Pairing a minibinder with a small heat shock protein domain

An exposed β-strand poses a chemical problem: its backbone needs hydrogen-bond partners that can outcompete water, while its side chains mix charge with grease. The target here, an Hsp20/alpha crystallin family domain-containing protein from Rhabditida, offers such a strand beside a loop containing tryptophans and aspartates. Nothing was measured: all structures and effects come from structure prediction.

Target sequence: MSAIPVDHDGGQWDWPLQHNDGVVNVTNTKEKFEVGLDVQFFTPNEIEVKVAGNDLLINCRHESRADQHGTVTREVHRAYKLPPDVDAASLKSHLSSRGVLTITAQKK

Starting binder, 85 residues: GTYWYFRFEKNGNKVIVKISEEKNGVRLTLEITTKKFKFLYRLYGENIPKKIAKKMAKRFFKELVRNGLLDEEEFKKFFNLSEFR

This is the structural model for those sequences.
């Protein structure tokens, strides 16, 4: 099992599920593998990206805090099958200021 | 407490949505499992209006239908409930 550092450019974020992006957004070509995920409610320190076997795992959790909706706790968990031609050692992640987590990898 | 539950399975896709009223708040669970991925979202909040949880669940259903992960006709049959209008 490997944990991947989450790079970030800072920022604050609100939730909406993105049209067409909120559930599945995958690019898989001969040259690259890329996944874009909407995780807008979480800071980089609250996001864990790791690989377990052939699964890419994204786990997000924040402690109870006040926001415009009240005092809330949130969890997001995703598991995604990595294509066999992905070089897992090249996996990188980046969280944009808009709350989009992009996970990229090179091909073998 | 008060409880709303939706479960749907078709073509290898499993969708679960739960909304429950708990002693000190509202709990929302949104889940979709496919052959390629799994997504689980949980929200627990004190003083969150139930209408917010319903709005989030409605958005989740719309996105699943838009992405072909939930059959719109099956969703409509289930959602003959006025509280989601």
């Amino acid at each position: 099992m490997s944990a991947i550092p989450v790079d970030h450019d800072g920022g604050q974020w609100d939730w909406p599920l993105q049209h067409n992006d909120g559930v599945v957004n995958v690019t898989n070509t001969k040259e690259k593998f890329e996944v874009g995920l909407d995780v807008q409610f979480f800071t980089p320190n609250e996001i864990e990206v790791k690989v377990a076997g052939n699964d890419l795992l994204i786990n997000c959790r924040h402690e109870s805090r006040a926001d415009q909706h009240g005092t809330v706790t949130r969890e997001v968990h995703r598991a995604y099958k990595l294509p066999p031609d992905v070089d897992a050692a090249s996996l990188k992640s980046h969280l944009s200021s808009r709350g989009v987590l992009t996970i990229t990898a090179q091909k073998k | 407490g008060t409880y709303w539950y939706f479960r749907f399975e078709k073509n290898g896709n499993k969708v679960i949505v739960k909304i429950s009223e708990e002693k000190n708040g509202v709990r929302l669970t949104l889940e979709i499992t496919t052959k390629k991925f799994k997504f689980l979202y949980r929200l627990y909040g004190e003083n969150i209006p139930k209408k917010i949880a319903k709005k989030m669940a409605k958005r989740f259903f719309k996105e699943l239908v838009r992405n072909g992960l939930l059959d719109e006709e099956e969703f409509k049959k289930f959602f003959n409930l006025s509280e989601f209008r």

At the start, the binder's fourth strand pairs with the target's backbone from Thr71 to Lys81, and its first helix touches target Leu17 and His69. Every mutation is in the binder. Each mutant is built on and compared with the template, the best design so far.

1. In the binder's fourth strand, Leu43 rests on target Val72 and Arg74; in its first helix, Phe60 rests on target Leu17. What do p.Leu43Gln and p.Phe60Leu do to affinity? Prediction: They lower it, and the template stays. Gln43 keeps only target Arg74, Leu60 moves to target Trp15, and binder Ile48 leaves target His69. Weaker hydrophobic packing may be responsible, though neither mutation is isolated.

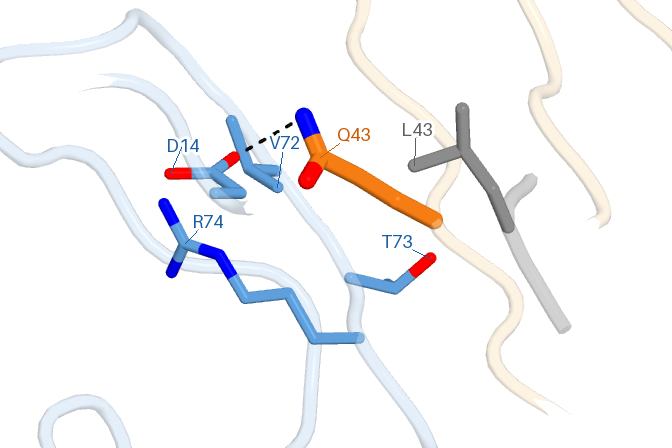
Close-up of p.Leu43Gln, with the old side chain gray, the new one orange, and target Asp14, Val72, Thr73 and Arg74 blue. Dashes in these pictures mark polar contacts in a single prediction; the text counts only contacts that most of the models share.

2. Binder Gly45, in the pairing strand, only grazes target Thr71 and Val72. Would p.Gly45Arg hurt how the binder sticks? Prediction: No, it should help, and this mutant becomes the template. Arg45 forms salt bridges with target Asp14 and Asp67 and lies against Val72. The pose shifts: binder Lys38 gains a salt bridge with target Asp55, while binder Lys36 loses its backbone bond to target Lys81. Linking the acidic loops probably outweighs repulsion from nearby target Arg74.

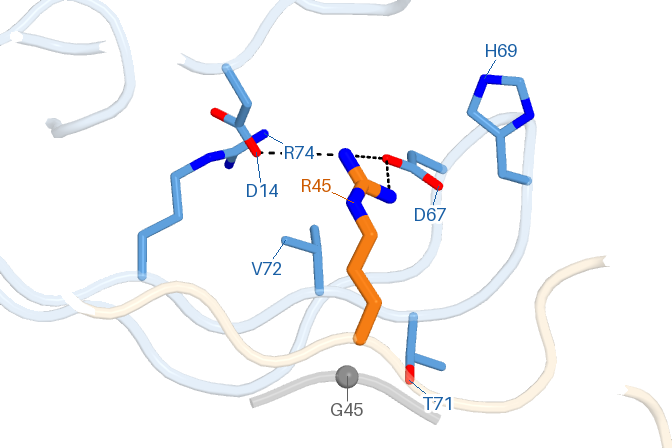
Position 45 in p.Gly45Arg, with target Asp14, Asp67, Val72 and Arg74.

3. Binder Leu43 now contacts target Asp14 and Val72, and helical Met56 contacts target His69. Is p.Leu43Phe with p.Met56Gln something I'd regret ordering? Prediction: Probably; binding gets worse. Phe43 adds target Arg74, but Gln56 gives up target His69 and scarcely reaches Trp13. The pose shifts, breaking the bridge to target Asp55. Either the bulkier ring or the loss of methionine's packing could be the cause.

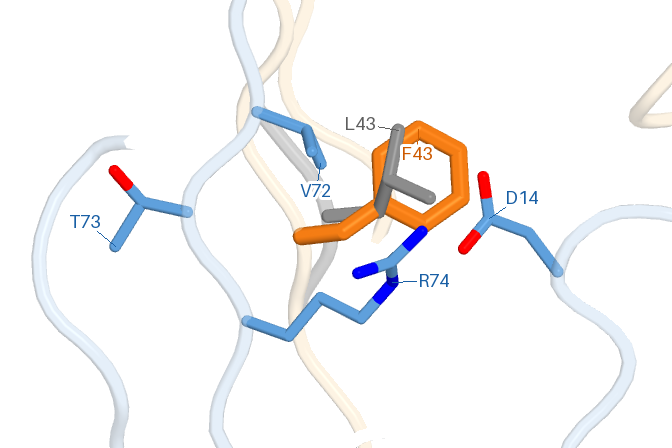
The p.Leu43Phe site beside target Asp14, Val72, Thr73 and Arg74.

4. Binder Phe37, in a loop, hardly meets target Ala79, while Leu40 in the pairing strand lies on target His77 and bonds to its backbone. What is the binding consequence of p.Phe37Glu with p.Leu40Phe? Prediction: Improvement. Both enter the template. Phe40 keeps the backbone bond and covers target Glu75 as well as His77; Glu37 only brushes target Arg78 and Ala79. The broader ring may help, as may replacing a little-used hydrophobic group with a charge.

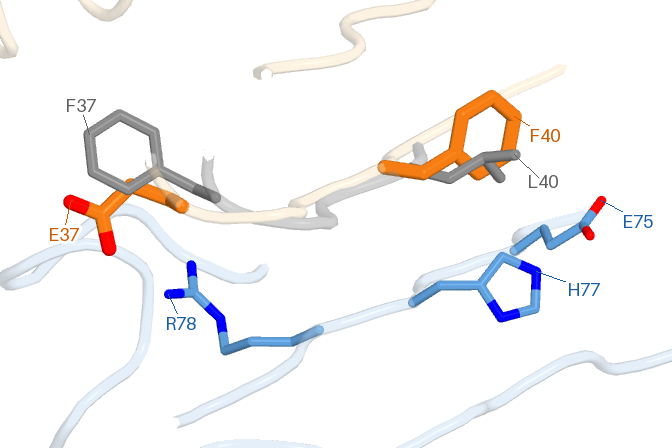
Mutations p.Leu40Phe and p.Phe37Glu, with target Glu75, His77 and Arg78.

5. In the pairing strand, Lys38 bridges to target Asp55 and both packs on and backbone-bonds with target Ala79; Tyr44 backbone-bonds with target Thr73. What do p.Lys38Arg and p.Tyr44Ile do to affinity? Prediction: They raise it, and both are carried forward. Arg38 keeps lysine's contacts and adds a hydrogen bond to the target Ala79 backbone, while Ile44 keeps the pairing. Arginine's extra donors and isoleucine's preference for strands are both plausible contributors.

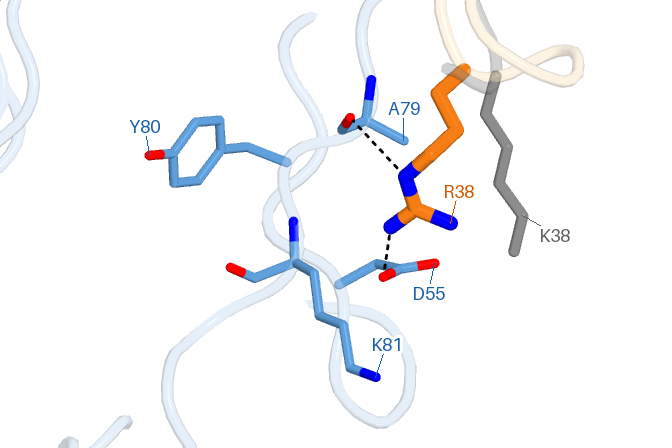
Mutation p.Lys38Arg among target Asp55, Ala79, Tyr80 and Lys81.

6. In the binder's third strand, Ile32 leans on target Trp15 and Thr34 just skims target Leu17. Would p.Ile32Leu with p.Thr34Leu hurt binding? Prediction: No, likely no real effect, so the template is unchanged. Each leucine makes much the same contact as its predecessor. The added hydrophobic surface at 34 apparently finds little to cover.

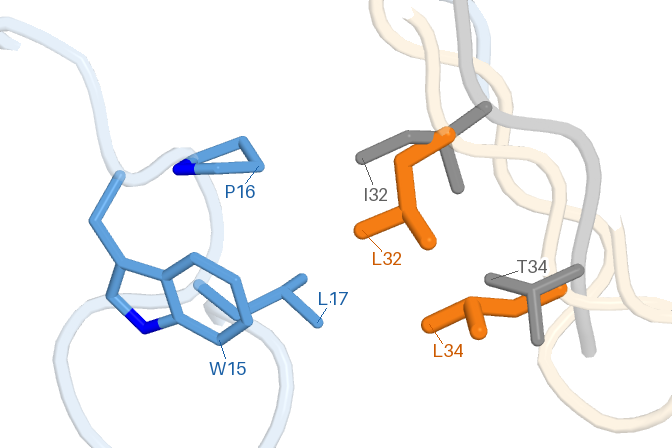
Mutations p.Ile32Leu and p.Thr34Leu near target Trp15, Pro16 and Leu17.

7. Glu63, in the binder's first helix, lies against target Trp15. Would I regret ordering p.Glu63Met? Prediction: Probably; binding gets worse. Met63 touches both target Trp15 and Leu17, but binder Arg38 loses its bridge to target Asp55 and binder Tyr41 leaves target Val76. The local gain seems to come at the expense of the strand's seating.

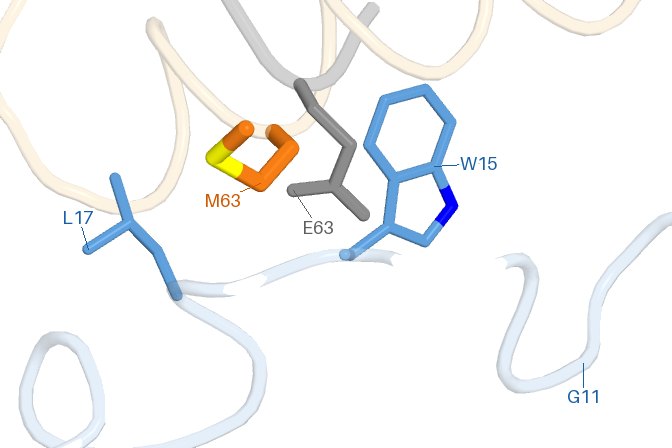
Position 63 in p.Glu63Met, with target Gly11, Trp15 and Leu17.

8. Binder Glu63 touches target Trp15, whereas Lys76, in the binder's second helix, has no lasting target contact. What verdict describes binding after p.Glu63Met with p.Lys76Arg? Prediction: Decline. Met63 again reaches target Leu17, and Arg76 stays off the interface. Binder Glu37 gains a salt bridge with target Arg78, but binder Ile32, Ile52 and Phe60 lose target Trp15, His69 and Asp14, respectively. Since methionine alone also lowers predicted affinity, it is the likelier cause.

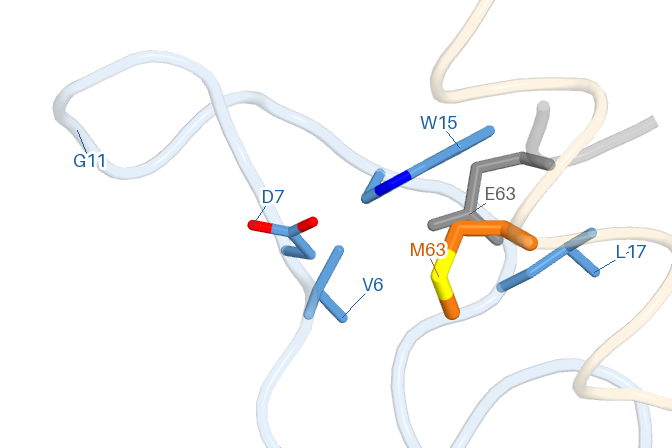
Mutation p.Glu63Met shown with target Val6, Asp7, Gly11, Trp15 and Leu17.

9. Binder loop residue Lys35 forms a salt bridge with target Asp21, and Glu46, in the pairing strand, backbone-bonds with target Thr71. What do p.Lys35Leu and p.Glu46Tyr do to affinity? Prediction: They lower it. The binder adopts a different pose, with Leu35 making no steady contact and Tyr46 meeting target Arg74 and the Asp14 backbone. Losing anchors at both ends of the strand may explain the move.

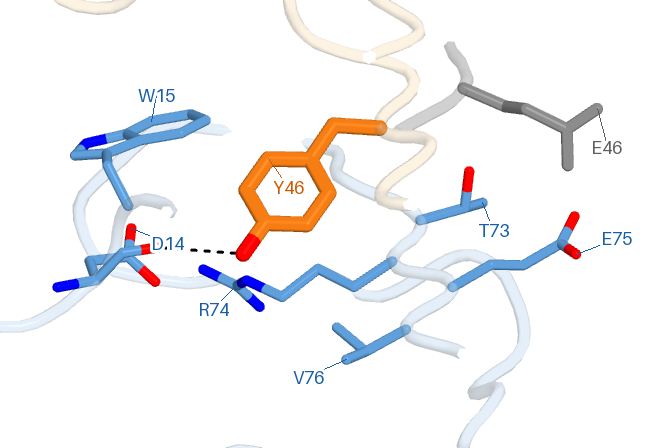
Mutation p.Glu46Tyr, with the old binder laid onto the new pose, near target Asp14, Trp15 and Arg74.

10. Binder Ile44 and Glu46 pair with the backbone of target Thr73 and Thr71. Would p.Ile44Ser with p.Glu46Thr hurt how the binder sticks? Prediction: Yes, it is expected to hurt. Both backbone bonds survive, yet binder Ile32 and Asn67 lose target Trp15. The local contacts do not explain this; serine may support the strand less well than isoleucine.

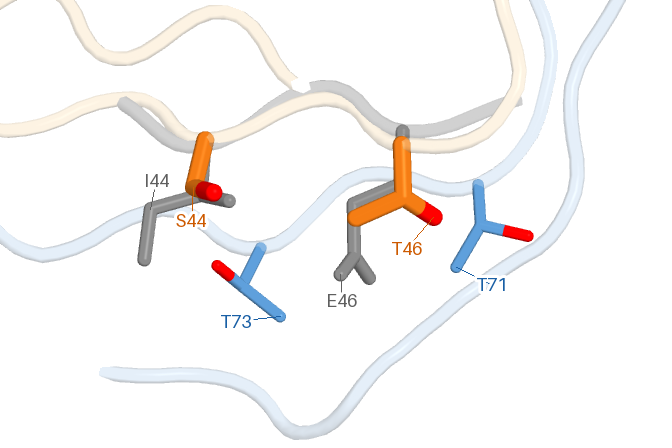
Mutations p.Ile44Ser and p.Glu46Thr opposite target Thr71 and Thr73.

11. Binder Ile48, late in the pairing strand, sits against target His69, and helical Phe60 against target Asp14 and Trp15. Is p.Ile48Asn with p.Phe60Tyr an order I'd regret? Prediction: Very probably; binding gets far worse. Tyr60 touches target Trp13, Trp15 and Pro16 and hydrogen-bonds to the Asp14 backbone. However, Asn48 barely reaches target His69, and binder Ile52 and Met56 lose it too. The collapse of that hydrophobic cluster is a likely cause, although tyrosine may contribute.

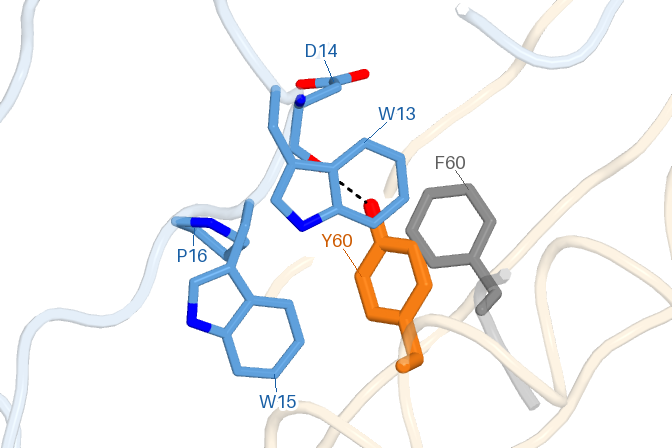
Mutation p.Phe60Tyr beside target Trp13, Asp14, Trp15 and Pro16.

12. Binder Arg42 holds target Glu75 by a backbone bond and a salt bridge, while helical Leu64 contacts target Trp15. What happens to binding with p.Arg42Asn and p.Leu64Asn? Prediction: Decline. Asn42 keeps only the backbone bond, Asn64 has no steady partner, and the pose shifts, also costing the bridge to target Asp55. A short, neutral amide probably replaces neither the charge nor the hydrophobic contact.

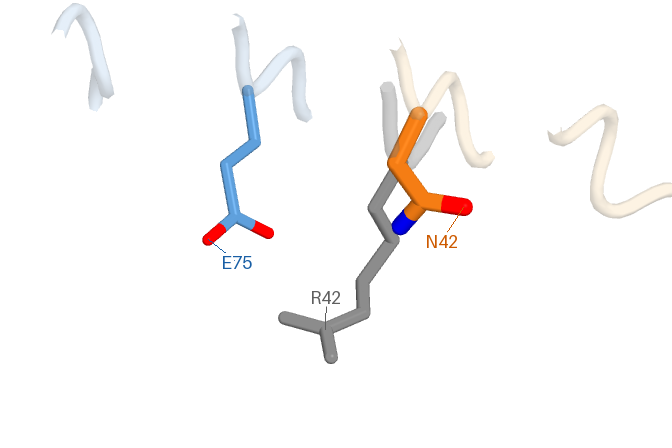
Mutation p.Arg42Asn facing target Glu75.

13. Binder Arg38 bridges to target Asp55 and grips target Ala79. What does p.Arg38Trp do to affinity? Prediction: It lowers it. Trp38 spreads over target His77, Arg78 and Ala79 and keeps the strand pairing, but loses the salt bridge and the additional hydrogen bond. This single mutation suggests that those polar interactions are worth more here than broad packing.

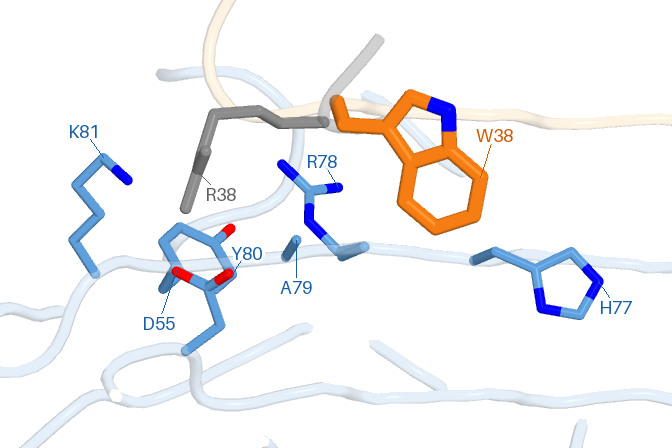
Mutation p.Arg38Trp with target Asp55, His77, Arg78 and Ala79.

14. Binder Arg38 engages target Asp55 and Ala79, and binder Glu63 touches target Trp15. Would p.Arg38Val with p.Glu63Arg hurt binding? Prediction: Yes, it should weaken it. Val38 keeps packing and backbone pairing with target Ala79 but cannot bridge to Asp55. Arg63 still touches target Trp15, while binder Ile32 lets go of it. The lost bridge is a plausible cause, but the charge reversal at 63 may matter too.

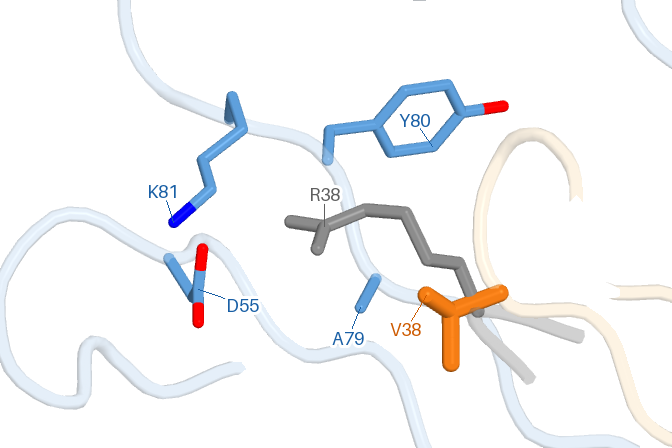
Mutation p.Arg38Val near target Asp55, Ala79, Tyr80 and Lys81.

15. Ile16, in the binder's second strand, has no persistent contact with the target. Would I regret ordering p.Ile16Val? Prediction: Not really; binding is essentially unchanged, and the template stays. Val16 also lies away from the interface, and the fold presumably tolerates one methyl group fewer.

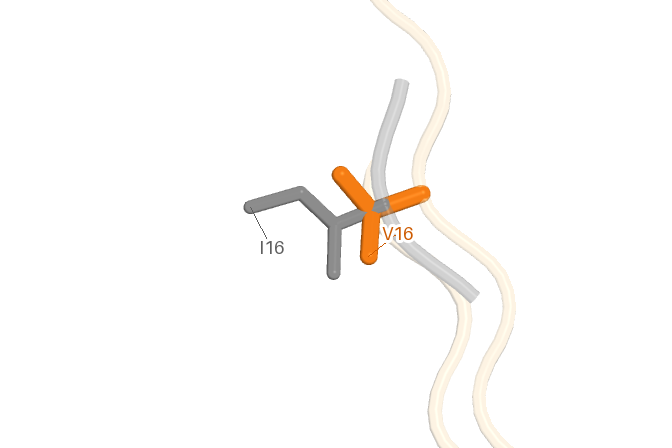
Mutation p.Ile16Val, with no target residue close enough to be drawn.

16. Helical Glu63 of the binder rests on target Trp15. What verdict describes the binding consequence of p.Glu63Phe? Prediction: Decline. The drop is large. Phe63 still touches target Trp15, but the pose shifts, and binder Ile32, Phe39 and Ile52 lose target Trp15, Pro16 and His69, respectively. Every replacement tried here removes a negative charge, so glutamate may help position the helix, with a rigid ring especially disruptive; the contacts alone do not settle this.

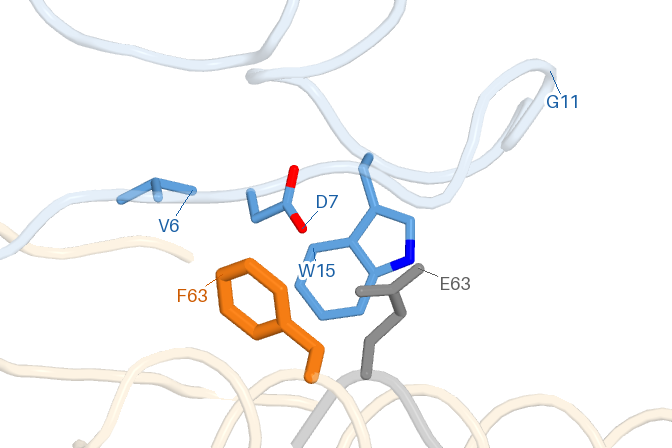
Mutation p.Glu63Phe with target Val6, Asp7, Gly11 and Trp15.

The best design overall is mutant 5, carrying p.Phe37Glu, p.Lys38Arg, p.Leu40Phe, p.Tyr44Ile and p.Gly45Arg. It is predicted to bind far better than the starting design, with a confidently modelled interface.

Final binder: GTYWYFRFEKNGNKVIVKISEEKNGVRLTLEITTKKERFFYRLIRENIPKKIAKKMAKRFFKELVRNGLLDEEEFKKFFNLSEFR

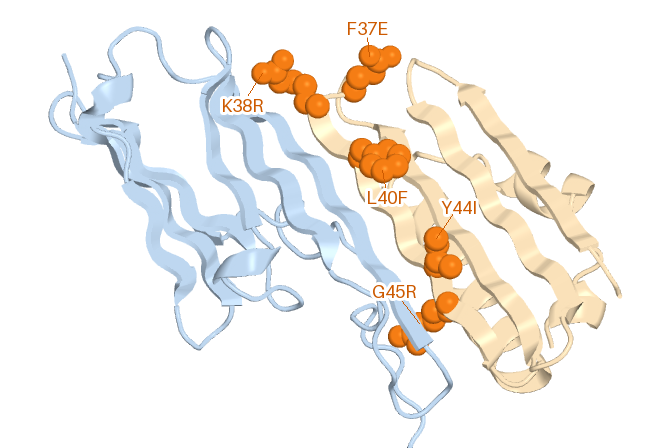
The whole final complex, with the target pale blue, the binder pale orange, and side chains that differ from the start as orange spheres.

For this target, the predictions favor a binder strand that pairs with target Thr71, Thr73, Glu75, His77 and Ala79 and sends positive side chains toward the surrounding acids. The clearest cases are binder Arg45, reaching target Asp14 and Asp67, and binder Arg38, reaching target Asp55. Binder Arg42 and Lys35 serve target Glu75 and Asp21, though each was replaced only alongside another mutation. An aromatic ring at binder position 40 and a strand-forming residue at 44 are also favored, again on the evidence of double mutants.

The predictions further favor hydrophobic cover for target His69 from binder Ile48, Ile52 and Met56, and for target Trp15 from binder Ile32, Phe60 and Leu64, with glutamate kept at 63. They argue against uncharged residues at 38, hydrophobic ones at 63, and polar substitutions within these packing clusters. A side chain that gains contacts of its own is a poor trade if it loosens the rest of the interface.